User: My target is a polyketide cyclase from an unclassified Pseudonocardia, and my binder is a 77-residue minibinder.

Target: MRTPTASATTTVAASPETVYHLVSDLPRMGEWSPENTGGRWVGTPTGPVVGARFAGTNRRGLRRWPTTTVVTDATPGRRFAFETRLGPVTAAEWIYEITPTGTGCEVTESWVDLRRAPVVAIGRVVTGVRDRAAFTRDMLTTTLEKLKATAERED

Starting binder: HASKEEQRELLKEALRSIRAAKEAGGANLGSVILKYLAEFMERGSESIVDYFAKILEAQPDGLFSEEEIEELAEAFN

The predicted pose of the binder on its target:
Amino acid sequence: MRTPTASATTTVAASPETVYHLVSDLPRMGEWSPENTGGRWVGTPTGPVVGARFAGTNRRGLRRWPTTTVVTDATPGRRFAFETRLGPVTAAEWIYEITPTGTGCEVTESWVDLRRAPVVAIGRVVTGVRDRAAFTRDMLTTTLEKLKATAERED
Amino acid sequence: HASKEEQRELLKEALRSIRAAKEAGGANLGSVILKYLAEFMERGSESIVDYFAKILEAQPDGLFSEEEIEELAEAFN
Repeated sequence: MRTPTASATTTVAASPETVYHLVSDLPRMGEWSPENTGGRWVGTPTGPVVGARFAGTNRRGLRRWPTTTVVTDATPGRRFAFETRLGPVTAAEWIYEITPTGTGCEVTESWVDLRRAPVVAIGRVVTGVRDRAAFTRDMLTTTLEKLKATAERED
Repeated sequence: HASKEEQRELLKEALRSIRAAKEAGGANLGSVILKYLAEFMERGSESIVDYFAKILEAQPDGLFSEEEIEELAEAFN
């Protein structure tokens, strides 16, 4: 397991299974992601299992770009992880860890920066985000707050 | 696998496509850039990928004139 570049944690008054279902349902990621607007599973398998591929759509202001996502961990109620590619290059790993508590669960969202220099430069032009690490750190809490609200409503 | 001359031609095609995307309002700019990144990685070398990235970073808002495109491609080693 790689050391996260950034992470945030929140408590959620919903079952670990409810949270897992949400974070693994990548077509719904746009409900809490700052940039992803959803997308579709491509090829087979067509759901959240290891090796499954997801074609993501993304937006920031007037900028739009595609991503490709490959599921790397799918452990129901505990952990869901995926790698996101910008074009042909792996740019990040995203990890959701879910720990049961007495009244629900604790959810940690982690981001691992996998970009090399040319991808950093291309990403700045494509997305308009000059400092991806700072942007991600600022947005993790907001993303988790939205996920928490959805999970508590749907539990 | 592409020769250096073929890589220079691909770079000109990429920069012309990027210019066209910007002139059309920029909505598809990200997709165009990522398409050519994939082409360079598949058919080109690490050096043209690095060069392409440097060109984009140096002129994120610029429109490349046809003269600039020719000069940039010719300068690729």

What is the site like?

Model: Largely hydrophobic. Binder helices 2 and 3 cover the target's P66, L86, P88 and V89 and a helical stretch including P118, I122 and V126, with target R64 and R124 nearby. Every structure and binding outcome here is computed, not measured.

User: Is it worth changing the binder's G to Y at position 30, L to Y at 37, A to M at 53 and E to V at 57?

Model: Probably not; predicted binding falls sharply, with no reliable pose. Larger side chains may crowd the interface, and valine cannot keep binder E57's salt bridge to target R124.

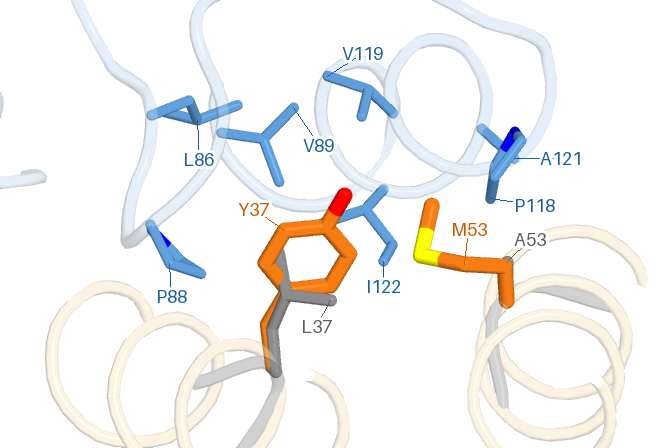
L to Y at 37 and A to M at 53 overlaid on the parent pose (old gray, new orange), with target P88, P118 and I122 in blue. Only one of the repeated predictions is pictured each time, with dashes for its possible hydrogen bonds; some don't hold up in repeat predictions, and the text doesn't count them.

User: Any penalty from S to E at position 31, L to I at 34, M to Y at 41 and V to F at 49?

Model: None predicted, and no bonus, so the parent sequence stays. The binder gains packing from E31 to target P66 and from I33 to target V125, perhaps offsetting losses at target P88 and V126.

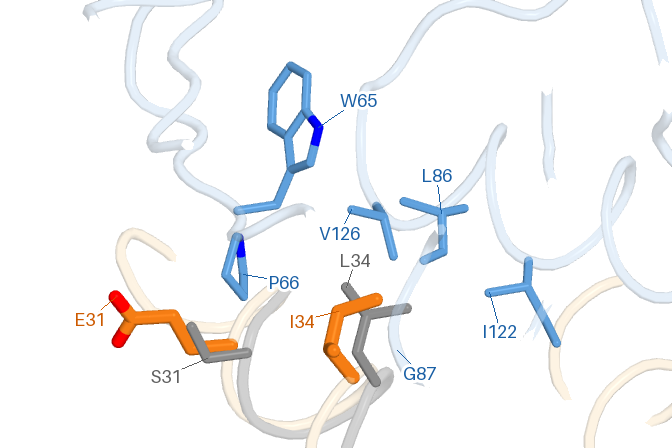
L to I at 34 and S to E at 31, with target P66 and L86.

User: Would I to V at position 33, A to G at 38 and M to S at 41 bind weaker or stronger?

Model: Weaker, the prediction says. Binder V33 still meets target V126, but the other shortened residues lose target V89 and some contact with P88, plausibly thinning the hydrophobic cover.

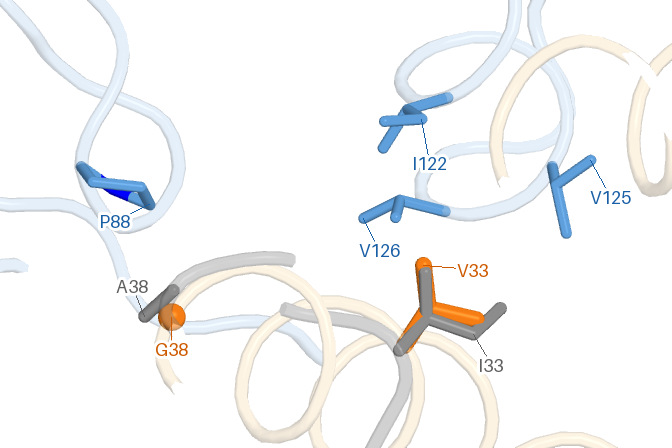
I to V at 33 and A to G at 38, with target P88 and V126.

User: Are I to V at position 33, L to I at 34, L to N at 56 and E to G at 57 worthwhile?

Model: Probably not; a large loss is predicted. Binder positions 33 and 34 keep their partners, but 56 and 57 disengage, the salt bridge disappears and the pose shifts.

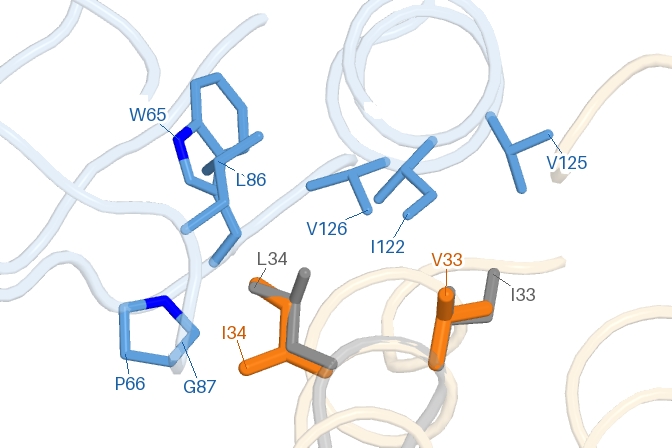
L to I at 34 and I to V at 33, with target P66, L86 and V126.

User: Any penalty from A to R at position 27, L to F at 37, M to A at 41 and L to A at 72?

Model: None; predicted binding improves, and this mutant becomes the parent sequence. Binder F37 keeps leucine's contacts with target P88 and I122 and adds V89 and V119, so its ring may fill this nonpolar patch better, though no change is isolated. Binder A41 gives up target V89, binder R27 rests against target R64 despite their like charges, and position 72 makes no lasting contact.

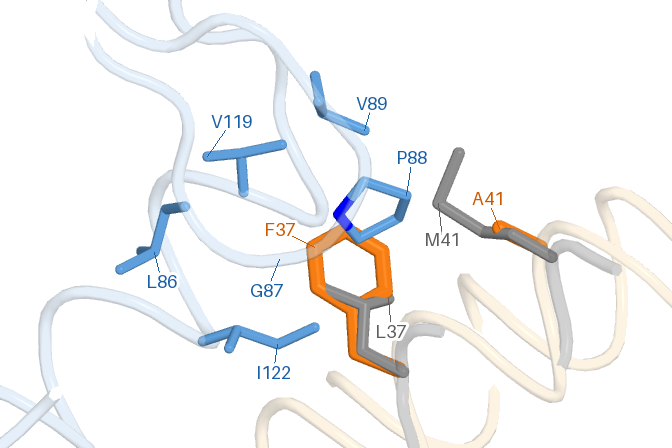
L to F at 37 and M to A at 41, with target P88, V89 and V119.

User: Weaker or stronger with S to Y at position 31, V to M at 49, F to I at 52 and A to M at 53?

Model: Much weaker, as modelled. Binder Y31 gains target R64, W65 and P66, but both methionines miss target P118, and contacts with target P88, V119 and V126 are lost elsewhere.

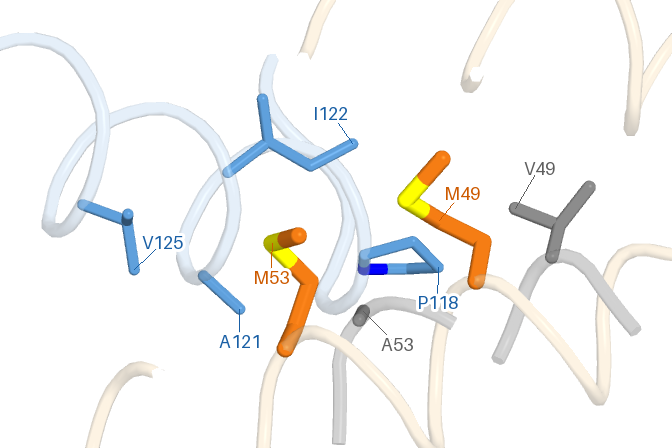
A to M at 53 and V to M at 49, with target P118 and I122.

User: Worth trying I to L at position 33, V to D at 49 and A to M at 53?

Model: Probably not; predicted binding drops steeply, leaving no dependable pose. Aspartate may bury a charge where valine meets target P118.

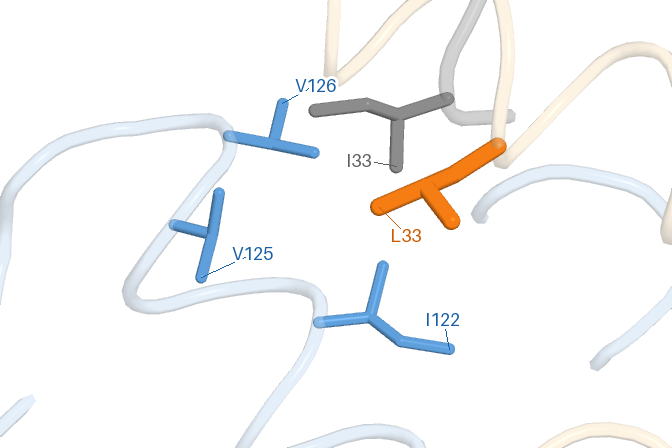
I to L at 33, with target I122, V125 and V126.

User: Any cost to S to A at position 31, A to V at 38, L to F at 56 and E to H at 57?

Model: Yes, a large predicted one. Binder F56 gains packing against target I122 and V125, but the salt bridge goes, and binder F37 trades target P88 and V89 for L86 and P118.

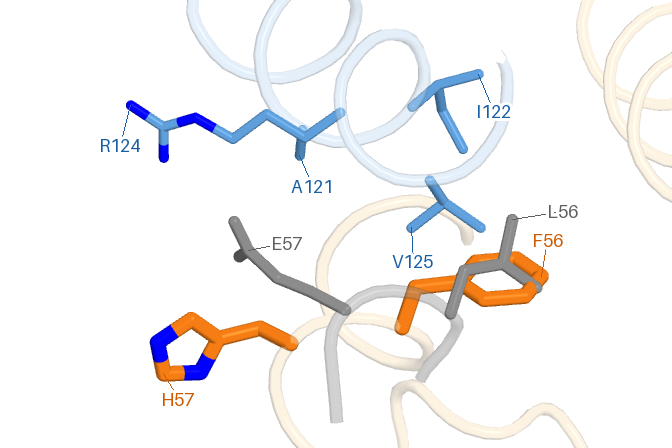
E to H at 57 and L to F at 56, with target R124 and V125.

User: Would I to L at position 33, F to W at 37, A to M at 38 and D to I at 50 weaken or strengthen binding?

Model: Weaken it greatly, by prediction. The mutant's placement is uncertain; tryptophan and methionine might overfill the space beside target P88.

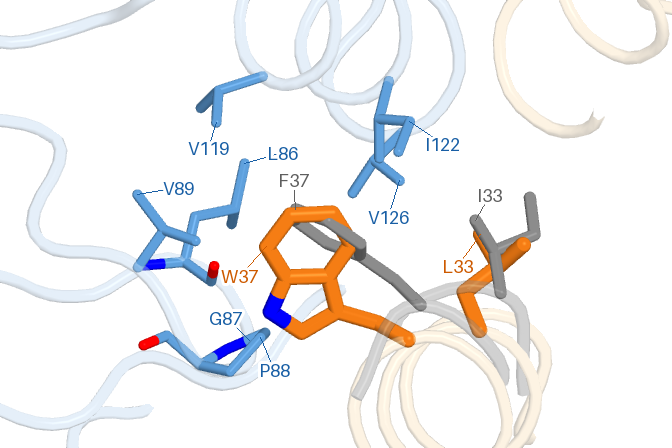
F to W at 37 and I to L at 33 on the parent pose, with target P88 and V126.

User: Should I try R to K at position 27, F to L at 37, V to F at 49 and D to S at 50?

Model: Probably not; much weaker binding is expected. Binder L37 loses target V89 and V119, and binder K27 only grazes target R64. Binder F49 picks up target V89, apparently without compensating.

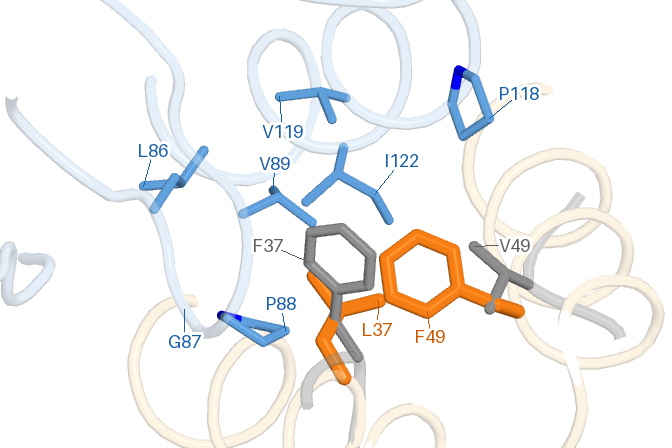
F to L at 37 and V to F at 49, with target V89, P118 and V119.

User: Any penalty from G to W at position 30, S to I at 31, F to I at 37 and A to W at 53?

Model: Yes, a heavy predicted penalty, with no trustworthy pose. Tryptophans may not fit where such small residues face the target.

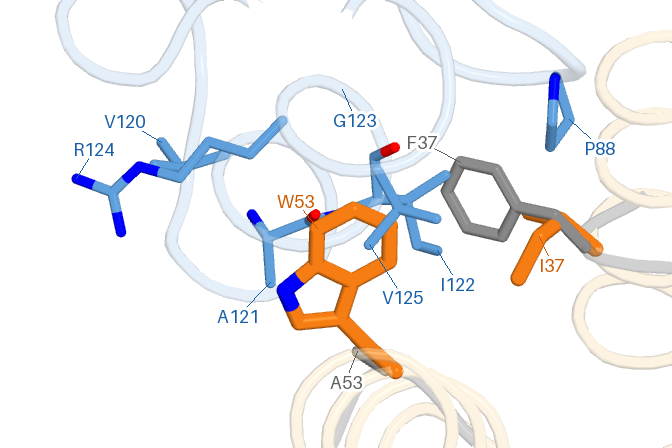
F to I at 37 and A to W at 53 on the parent pose, with target P88 and I122.

User: Weaker or stronger with R to V at position 27, S to A at 31, I to E at 33 and F to N at 37?

Model: Far weaker in the prediction, which finds no clear placement. Glutamate and asparagine probably suit the target's nonpolar I122 and V126 poorly.

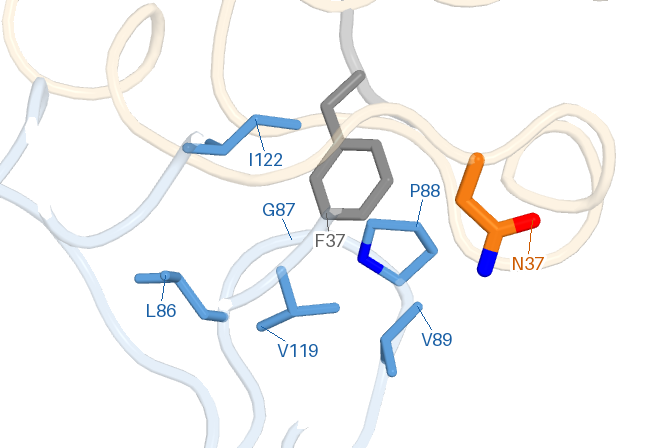
F to N at 37 on the parent pose, with target V89, V119 and I122.

User: Are R to A at position 27, I to Y at 33, F to W at 37 and A to G at 53 worth making?

Model: Probably not; computed binding falls a long way. With no firm pose, crowding by the larger rings is only a guess.

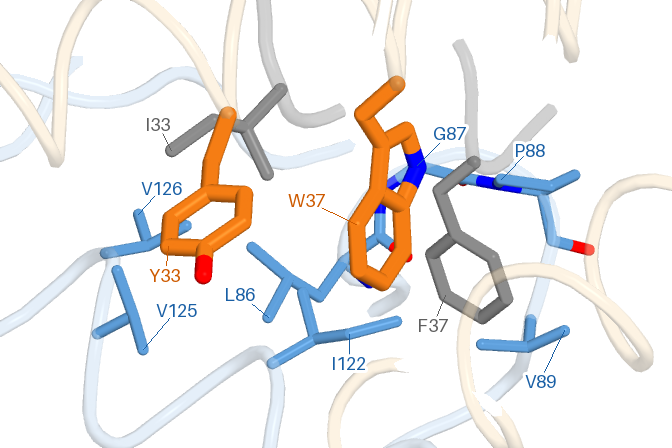
F to W at 37 and I to Y at 33, with target V89, I122 and V126.

User: Any cost to R to G at position 27, L to A at 34, F to M at 52 and P to A at 60?

Model: Yes, a severe one is predicted, and the pose is unresolved. Alanine is probably too short to span target P66, L86 and V126 as binder L34 does.

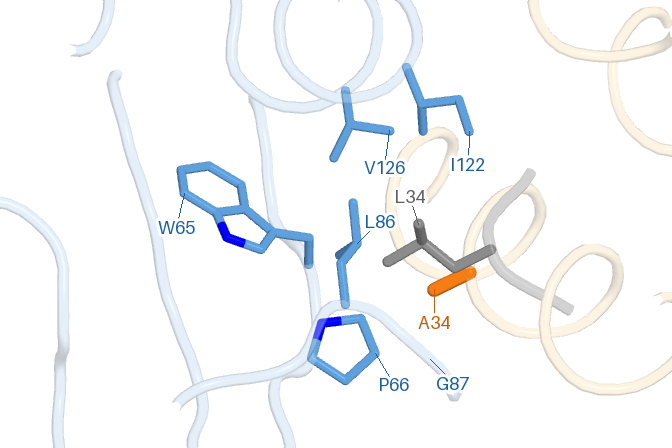
L to A at 34, with target P66, L86 and V126.

User: Would G to P at position 30, L to I at 34, F to K at 37 and A to V at 38 bind weaker or stronger?

Model: Much weaker, as modelled, with no convincing pose. Lysine would bring charge into the phenylalanine's hydrophobic patch, and proline may disturb the backbone.

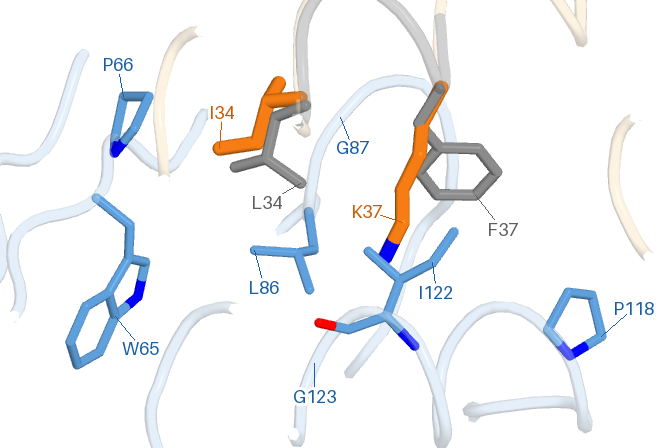
F to K at 37 and L to I at 34 on the parent pose, with target L86 and I122.

User: Worth trying A to G at position 38, F to M at 40 and G to L at 62?

Model: Probably, yes. A gain is predicted, making this the parent sequence. Binder F37 and G38 ease off target P88, while binder I33 and F52 gain target I122 and binder L56 gains target V125. Binder L62 only brushes V125, and M40 has no stable target contact. Closer packing along the target helix may explain the gain; G38 also appears in an earlier losing mutant.

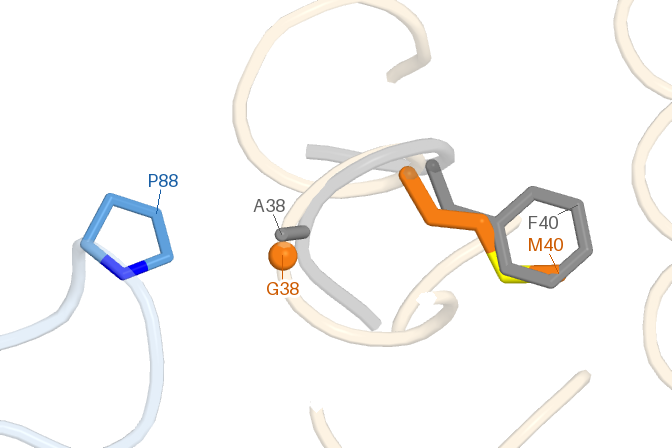
A to G at 38 and F to M at 40, with target P88.

User: Any penalty from G to W at position 38, D to W at 50, L to I at 56 and E to V at 57?

Model: Yes, a large one is expected, with no reliable placement. Added bulk and removal of the charge facing target R124 are both plausible causes.

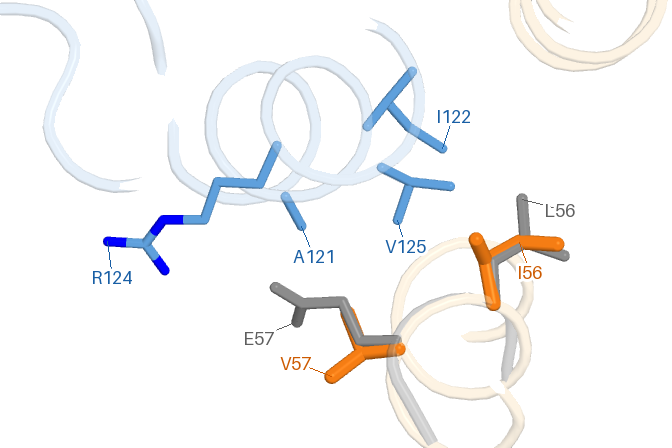
E to V at 57 and L to I at 56 on the parent pose, with target R124 and V125.

User: Weaker or stronger with S to P at position 31, I to N at 48, Y to L at 51 and A to G at 58?

Model: Stronger, by prediction, so these changes carry forward. Binder P31 settles against target P66, which serine only skims, perhaps a useful meeting of nonpolar rings. The other changed residues do not steadily touch the target, so contacts cannot explain their share.

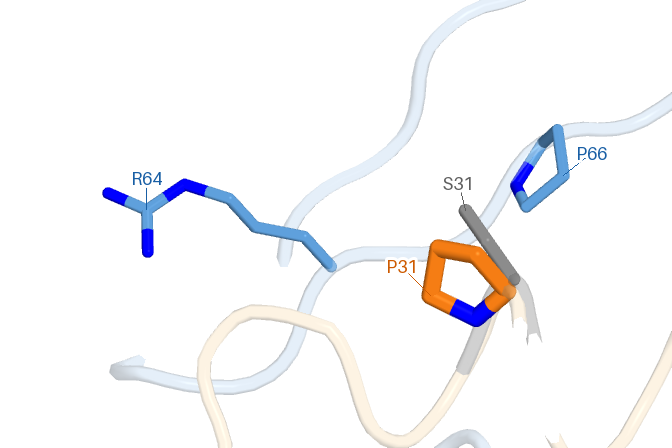
S to P at 31, with target R64 and P66.

User: Which design is best overall?

Model: That last mutant, which has a confidently modelled interface and is predicted to bind far better than the start: HASKEEQRELLKEALRSIRAAKEAGGRNLGPVILKYFGEMAERGSESNVDLFAKILEGQPDLLFSEEEIEEAAEAFN

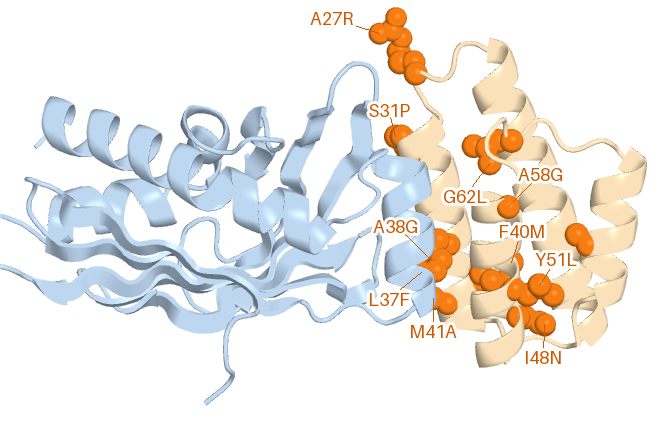
The final complex, target pale blue and binder pale orange, with side chains that differ from the start as orange spheres.

User: What does this target want from a binder?

Model: The predictions favor a closely fitted hydrophobic face with a salt bridge. On binder helix 2, that means phenylalanine at 37 against target V89, P118, V119 and I122, aliphatic I33 against target I122 and V126, and L34 across target P66, L86 and V126, with P31 also meeting P66. On helix 3, compact V49 and A53 cover target P118, F52 meets target I122, and acidic E57 pairs with target R124. The binder's loop residue L62 lies against target V125.

Because changes come in groups, individual blame is uncertain. Still, the predictions disfavor charge at binder positions 33, 37 or 49, bulk at 30 or 53, shortening L34, and replacing F37 or E57.